Substitutions in a minibinder against a Nostoc pentapeptide repeat protein

Target, a pentapeptide repeat-containing protein from Nostoc, or possibly one domain of it: MDAEELLRRYAAGERDFTRVDLEGSNLSGSNLSGSNLSRAQLAWVNLGGADLTGADLTGADLTGADLTGSDLTGADLTGADLTGADLTGNLMDNTLYCNTTLPDGAIIVEATYFD

Starting binder, 89 residues: DNSGGYSKEELKEIIKKAIKEEAEKFPLEKIWEEVKDPKEKEGFAALLIFKLKENVPELKGVSMKVLKEVVEELLESGEIEVPEELANQ

The two are predicted to dock like this:
């Protein structure tokens, strides 16, 4: 599934995108609020300015992802890998981190909510 | 894709200068140790880019895609020294 098909399915009301492989895809400015993206392959994806509010990103590979200016309010990043991701300008209110690899490579082991 | 107004060759020179002149901010061996897993080169490049954007103002506006291409070329050419473990692969 590519980014165009993902967004078409989302517009049609689909929310379950578990394990999709979108590595390197361009999803900038997209609305993905409430999506289940658990275990998705999102390395080097462009999600700049995207709406990811309430998204399930548990176990997702976000290595090197562009998340600049995205809204992660209420998202679940448990087990996600954000190594090298760019989070500049993000909204992260009530975003859940647990066993999450941060952009600097540090791992948050205990459940933490950022605001 | 935003290159911050720089050509690919200009970005290469900016990155090489930063790593050479500010080596304490770019500890390549430590960066390599933090990403030792099946994603060896990809994780290394991602973390290096994060540190570059954090410490080099000229690179803050450059897209991850452009920086990935530039950093990977520098690694392939050997213009950036890599940890001995990576070089022996």
């Amino acid at each position: 599934m590519d980014a165009e098909e993902l967004l078409r399915r989302y517009a049609a009301g689909e929310r379950d995108f578990t394990r999709v492989d979108l590595e390197g895809s361009n999803l900038s400015g997209s609305n993905l609020s409430g999506s289940n993206l658990s275990r998705a392959q999102l390395a080097w994806v462009n999600l700049g300015g995207a709406d990811l509010t309430g998204a399930d990103l548990t176990g997702a590979d976000l290595t090197g992802a562009d998340l600049t200016g995205s809204d992660l309010t209420g998202a679940d990043l448990t087990g996600a890998d954000l190594t090298g991701a760019d989070l500049t300008g993000n909204l992260m209110d009530n975003t859940l981190y647990c066993n999450t690899t941060l952009p600097d490579g540090a791992i948050i082991v205990e459940a933490t909510y950022f605001d | 894709d935003n290159s911050g107004g720089y050509s690919k060759e200009e970005l290469k020179e900016i990155i090489k200068k930063a790593i050479k002149e500010e080596a304490e901010k770019f500890p390549l061996e430590k960066i390599w140790e933090e990403v030792k897993d099946p994603k060896e080169k990809e994780g290394f490049a991602a973390l290096l880019i994060f540190k570059l954007k954090e410490n080099v103002p000229e690179l803050k506006g450059v897209s991850m895609k452009v920086l990935k291409e530039v950093v990977e070329e520098l690694l392939e050419s050997g213009e950036i020294e890599v940890p001995e473990e990576l070089a022996n692969q």

The site is mostly loops. It includes the target's Trp44 and Pro103, the small residues Thr63, Gly64, Thr83 and Gly84, and the acidic Glu23, Asp61, Asp66, Asp81, Asp86 and Asp104. The binder meets it mainly with helices 3 and 4. All structures and binding effects here are computed, not measured. Each round modifies the parent, meaning the best design so far.

1. After E34S and V35T, the binder is predicted to hold the target about as tightly as the parent does. The binder's Glu34, in helix 2, only grazes the target's Asp104, and Ser34 makes no lasting contact. Loop position 35 stays off the target as either valine or threonine. Both seem peripheral, and the parent stays.

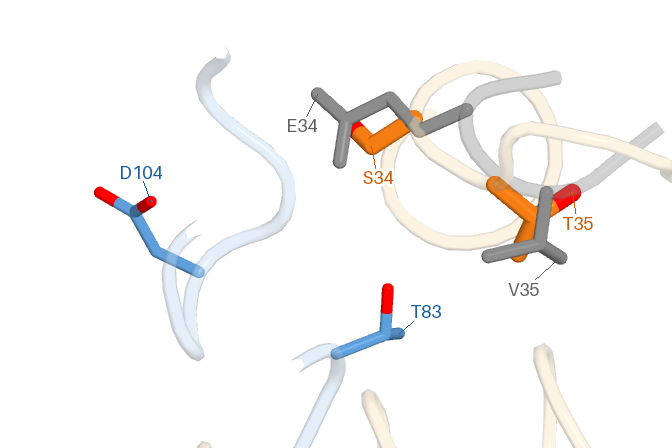
E34S and V35T with the target's Thr83 and Asp104, old side chains in gray, new ones in orange and target residues in blue. The close-ups each come from a single predicted structure, whose polar contacts are dashed; the text follows the consensus of the predictions, so the two can differ.

2. With V35I applied, binding is presumably maintained. Neither valine nor isoleucine engages the target from this loop, so the added carbon has nothing there to cover. The substitution is not kept.

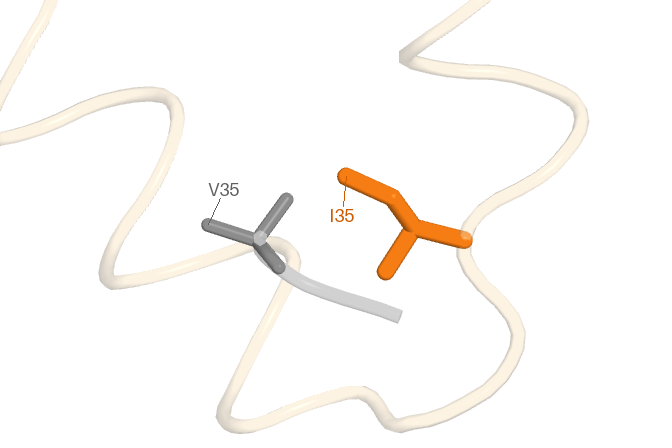
V35I, with the old binder laid onto the new pose and no target residue near enough to draw.

3. After F50M, the predicted affinity is far lower. The binder's Phe50, in helix 3, lies against the target's Gly84, Pro103 and Asp104, whereas the methionine variant cannot be placed reliably. A flat aromatic ring suits proline and exposed backbone, and a flexible chain probably cannot replace it. Phe50 stays.

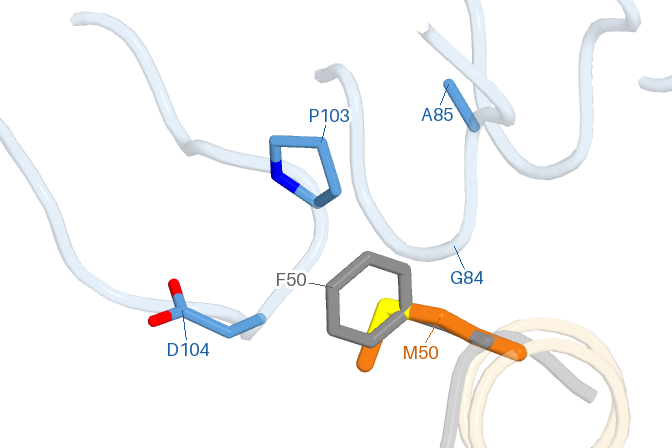
F50M with the target's Gly84, Ala85, Pro103 and Asp104.

4. After A23P and P27D, the binder is expected to grip the target more tightly than the parent does. Neither loop position has a steady target contact before or after, so contacts do not explain the gain. An effect on the binder's own shape is possible, but the two substitutions cannot be credited separately. Both enter the parent.

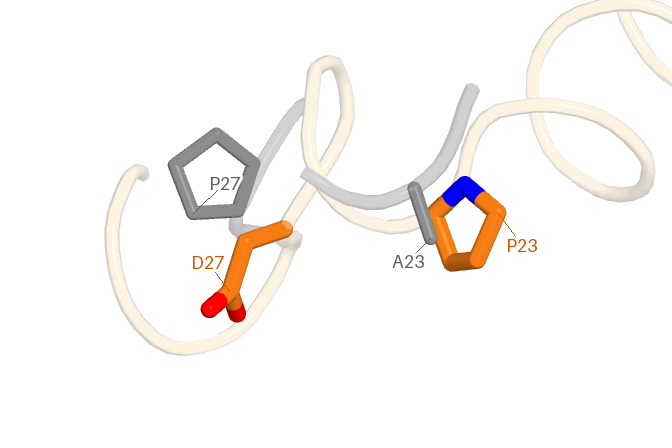
A23P and P27D, with no target residue near enough to draw.

5. With A46V applied, predicted binding is sharply reduced. The binder's Ala46, in helix 3, nestles against the target's Trp44 and Thr83, and with valine the binding arrangement becomes uncertain. The space seems to fit a methyl group but not a branched side chain. Ala46 stays.

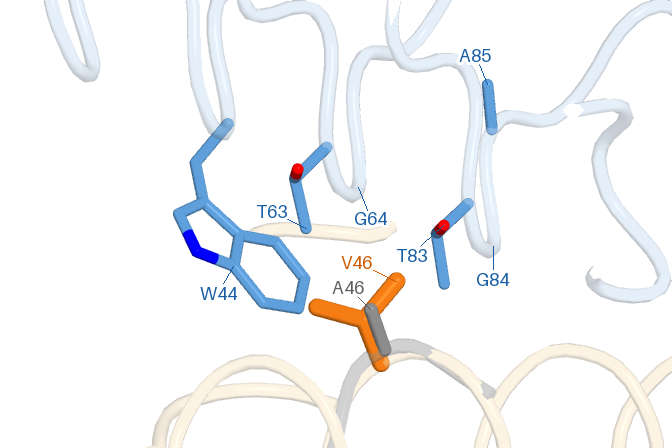
A46V laid onto the earlier design's pose, with the target's Trp44, Thr63, Gly64, Thr83 and Gly84.

6. After M64Q, the computed affinity is higher. The binder's Met64, in helix 4, touches the target's Trp44, Gly64 and Asp66. Gln64 still meets Trp44 and Asp66, reaches Asp86, and hydrogen-bonds to the backbone of the target's Gly64 and Gly84. Glycine leaves backbone accessible, and an amide can pair with it as methionine cannot, which likely explains the gain. Elsewhere, the binder's Lys39 settles against the target's Asp81, and Phe50 loses touch with Gly84. Gln64 is carried forward.

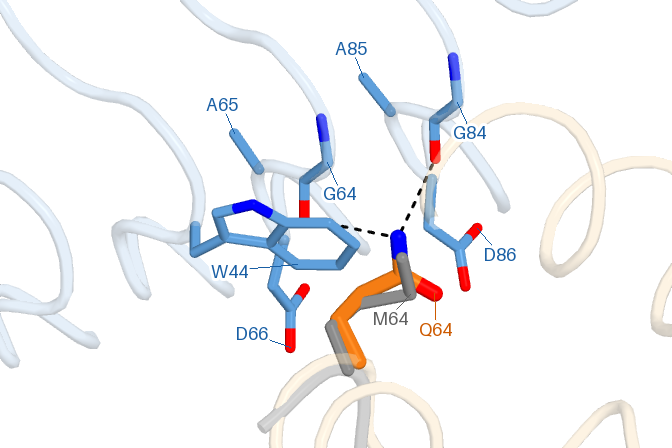
M64Q with the target's Trp44, Gly64, Asp66, Gly84 and Asp86.

7. After K39S and A46L, the modelled hold on the target is far looser than the parent's. The binder's Lys39, in a loop, forms salt bridges with the target's Asp61 and Asp81, while Ala46 rests on Trp44 and Thr83. The variant has no dependable placement. Leucine may crowd the site, as valine seems to, and serine gives up the charge, but their shares cannot be separated. Neither is kept.

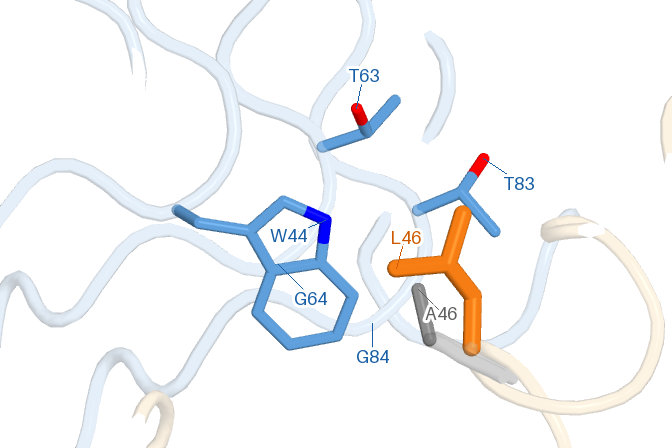
A46L with the target's Trp44, Thr63, Gly64, Thr83 and Gly84.

8. With Q64I and K68R applied, binding is presumably much reduced. The binder's Ile64 touches the target's Trp44, Gly64 and Asp66, but loses both backbone hydrogen bonds and the Asp86 contact. Arg68, in helix 4, leans on Trp44 as lysine does and adds a salt bridge to the target's Glu23. Phe50 regains Gly84, and Lys39 lies less closely against Asp81. The lost hydrogen bonds are a plausible cause, though neither substitution is isolated. The parent stands.

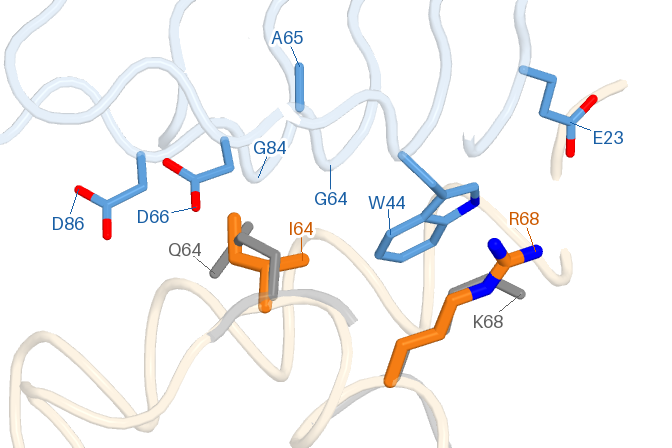
Q64I and K68R with the target's Glu23, Trp44, Gly64, Asp66, Gly84 and Asp86.

9. After F50Y, the predicted affinity is about the same. The binder's Tyr50 covers the target's Pro103 and Asp104 just as phenylalanine does, suggesting that the ring matters and the hydroxyl adds little. Lys39 again loses its snug fit against Asp81, here without evident cost. Phe50 stays.

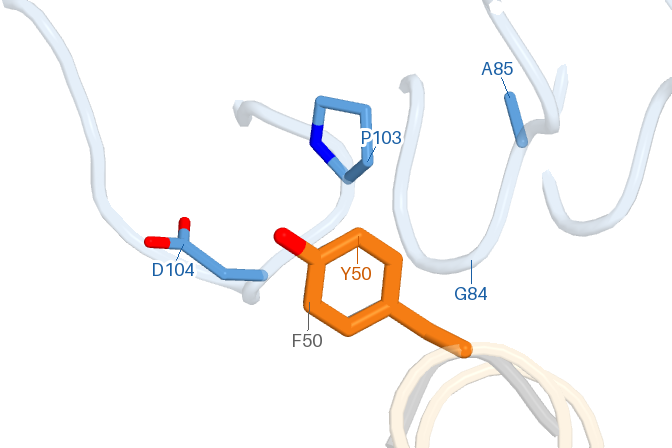
F50Y with the target's Gly84, Ala85, Pro103 and Asp104.

10. After A46L and Q64L, the binder is expected to hold on far more loosely than the parent does. No trustworthy complex emerges. One leucine adds bulk where Ala46 meets the target's Trp44 and Thr83, and the other removes the amide that bonds to the target's glycines. Either could be responsible, and both are dropped.

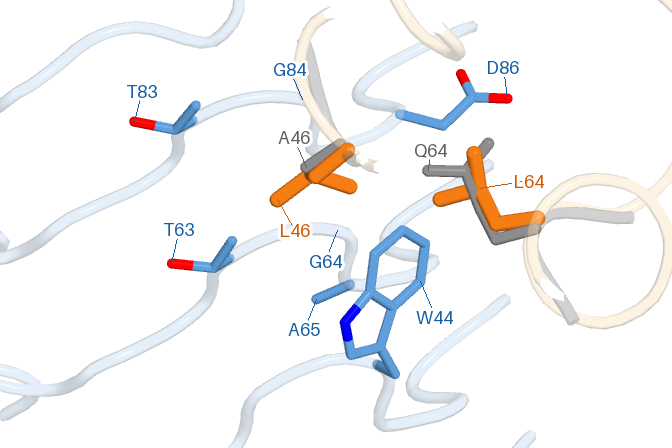
A46L and Q64L laid onto the earlier design's pose, with the target's Trp44, Thr63, Gly64, Thr83, Gly84 and Asp86.

11. With E42L and A45S applied, modelled binding is reduced. In helix 3, the binder's Glu42 touches the target's Trp44 but sits near the like-charged Glu23. Leu42 keeps the contact without that repulsion, and Ser45 meets Trp44 more fully than alanine does. Apart from Lys39 loosening against Asp81, the contacts look favorable and do not explain the loss. Serine's weaker helix preference might contribute. Neither substitution is kept.

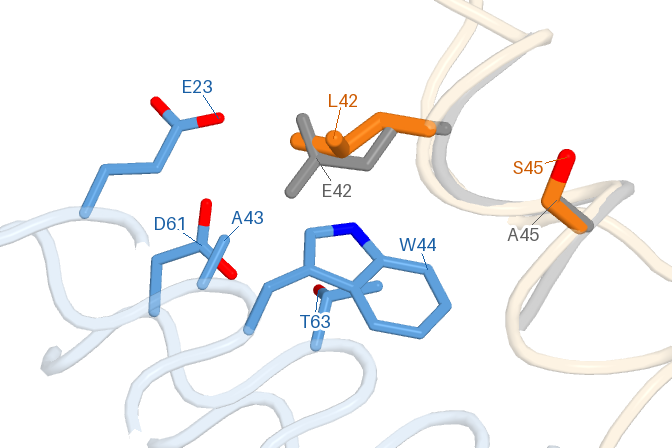
E42L and A45S with the target's Glu23, Ala43, Trp44, Asp61 and Thr63.

12. After A46V, now on the parent carrying Gln64, the predicted affinity is far lower. The fit of the binder's Ala46 against the target's Trp44 and Thr83 again gives way to an uncertain arrangement. Gln64 apparently cannot offset the crowding, and alanine stays.

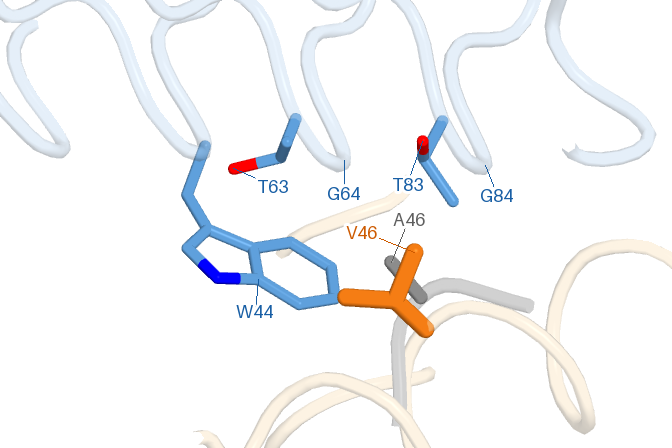
A46V with the target's Trp44, Thr63, Gly64, Thr83 and Gly84.

13. After F50V and Q64R, the computed grip on the target is far weaker than the parent's. The variant has no well-defined position on the target. Valine removes the ring covering the target's Pro103 and Asp104, and arginine replaces the amide bonded to its Gly64 and Gly84. This round cannot divide the loss between them, and both are discarded.

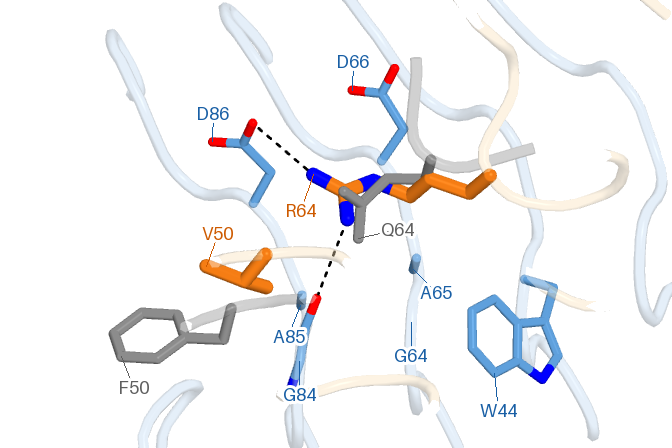
F50V and Q64R with the target's Trp44, Gly64, Asp66, Gly84 and Asp86.

14. With A46Q applied, binding is presumably greatly reduced. Glutamine in place of the binder's Ala46, beside the target's Trp44 and Thr83, leaves the complex poorly defined. A polar side chain fares as badly as the hydrophobic ones, pointing to size as the limit. Ala46 remains.

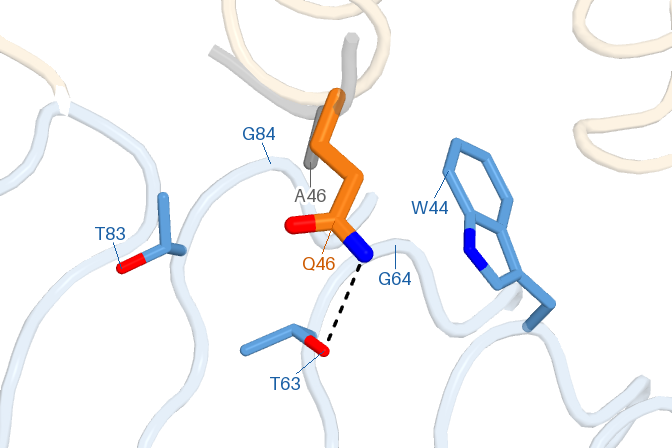
A46Q with the target's Trp44, Thr63, Gly64, Thr83 and Gly84.

15. After K53R, the expected affinity is lower. The binder's Lys53, in helix 3, forms a salt bridge with the target's Asp86. Arginine keeps it and presses closer, but Gln64 loses contact with Trp44 and Lys39 loosens against Asp81. The bulkier group may shift its neighbors, so charge alone seems insufficient. Lys53 stays.

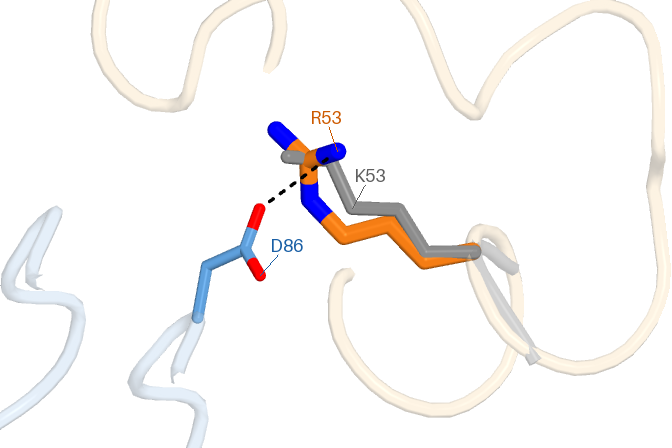
K53R with the target's Asp86.

16. After Q64R, the binder is predicted to hold the target far more loosely than the parent does. The binder's Gln64 fits among the target's Trp44, Asp66 and Asp86 while bonding to glycine backbone, and the arginine variant finds no convincing fit. Despite the nearby acids, arginine is probably too large for this spot. Gln64 stays.

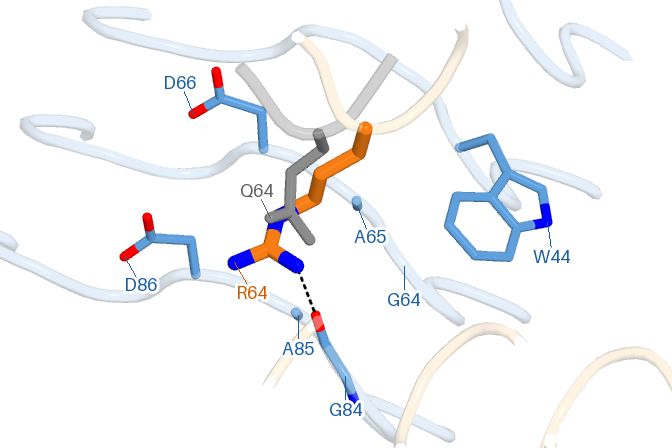
Q64R with the target's Trp44, Gly64, Asp66, Gly84 and Asp86.

17. With K53L applied, computed binding is steeply reduced. Leucine cannot make the salt bridge from the binder's Lys53 to the target's Asp86, and the placement becomes unreliable. Since arginine costs less, positive charge appears important here, with lysine the better shape. The substitution is rejected.

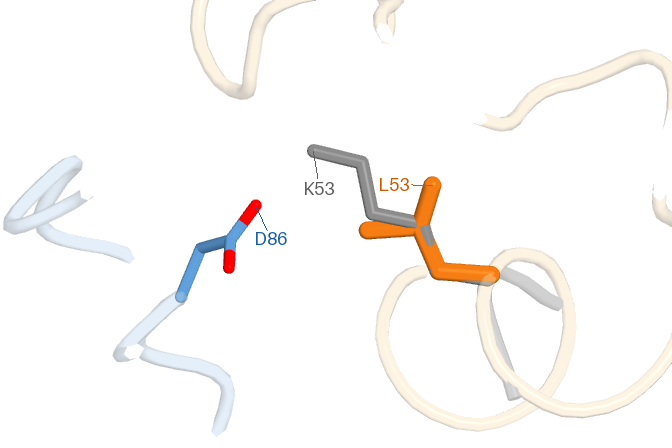
K53L with the target's Asp86.

18. After A45I, the predicted affinity is higher. The binder's Ala45 only brushes the target's Trp44, whereas isoleucine lies against it, likely burying more of the ring. Serine also reaches Trp44 in round 11 but offers little nonpolar surface. Meanwhile, the binder's Lys36 takes over the salt bridge to the target's Asp81 from Lys39. Ile45 is kept.

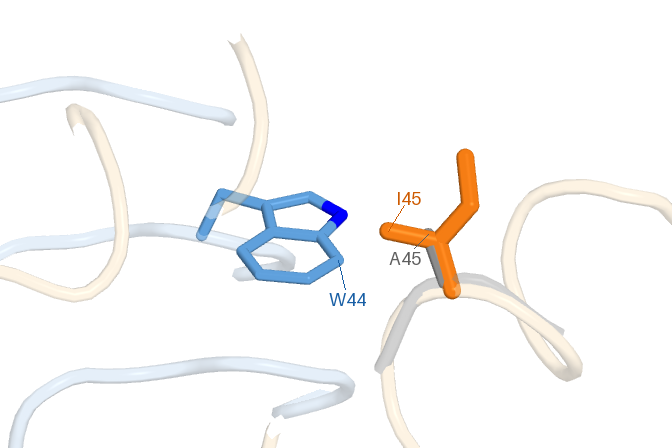
A45I with the target's Trp44.

The best design overall carries A23P, P27D, A45I and M64Q. It is predicted to bind far better than the starting binder, with a confidently modelled interface.

Final binder: DNSGGYSKEELKEIIKKAIKEEPEKFDLEKIWEEVKDPKEKEGFIALLIFKLKENVPELKGVSQKVLKEVVEELLESGEIEVPEELANQ

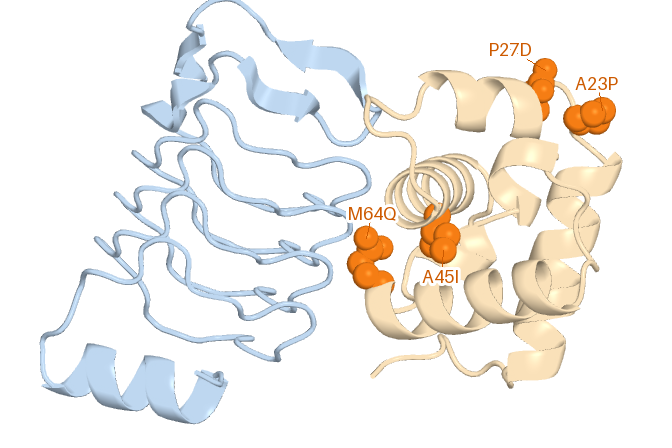
The final complex, with the target in pale blue, the binder in pale orange and the side chains that differ from the start as orange spheres.

The predictions favor a binder that surrounds the target's Trp44, here with Glu42, Ile45, Ala46, Ile49, Gln64 and Lys68. Binder position 45 benefits from a larger hydrophobic side chain, while neighboring position 46 needs to stay as small as alanine. Position 50 wants an aromatic ring, phenylalanine or tyrosine, over the target's Pro103 and Asp104, with Leu47 alongside touching Thr83 and Asp104. Position 64 does best with glutamine, which hydrogen-bonds to the backbone of the target's Gly64 and Gly84. Lysine at 53 suits the target's Asp86, and a loop lysine, finally Lys36, pairs with Asp81 and hydrogen-bonds to Thr101.

The predictions disfavor bulk at 46, a nonaromatic side chain at 50, loss of charge at 53, and arginine at 53 or 64. Aliphatic residues at 64 also fare badly, though they are tried only alongside other substitutions.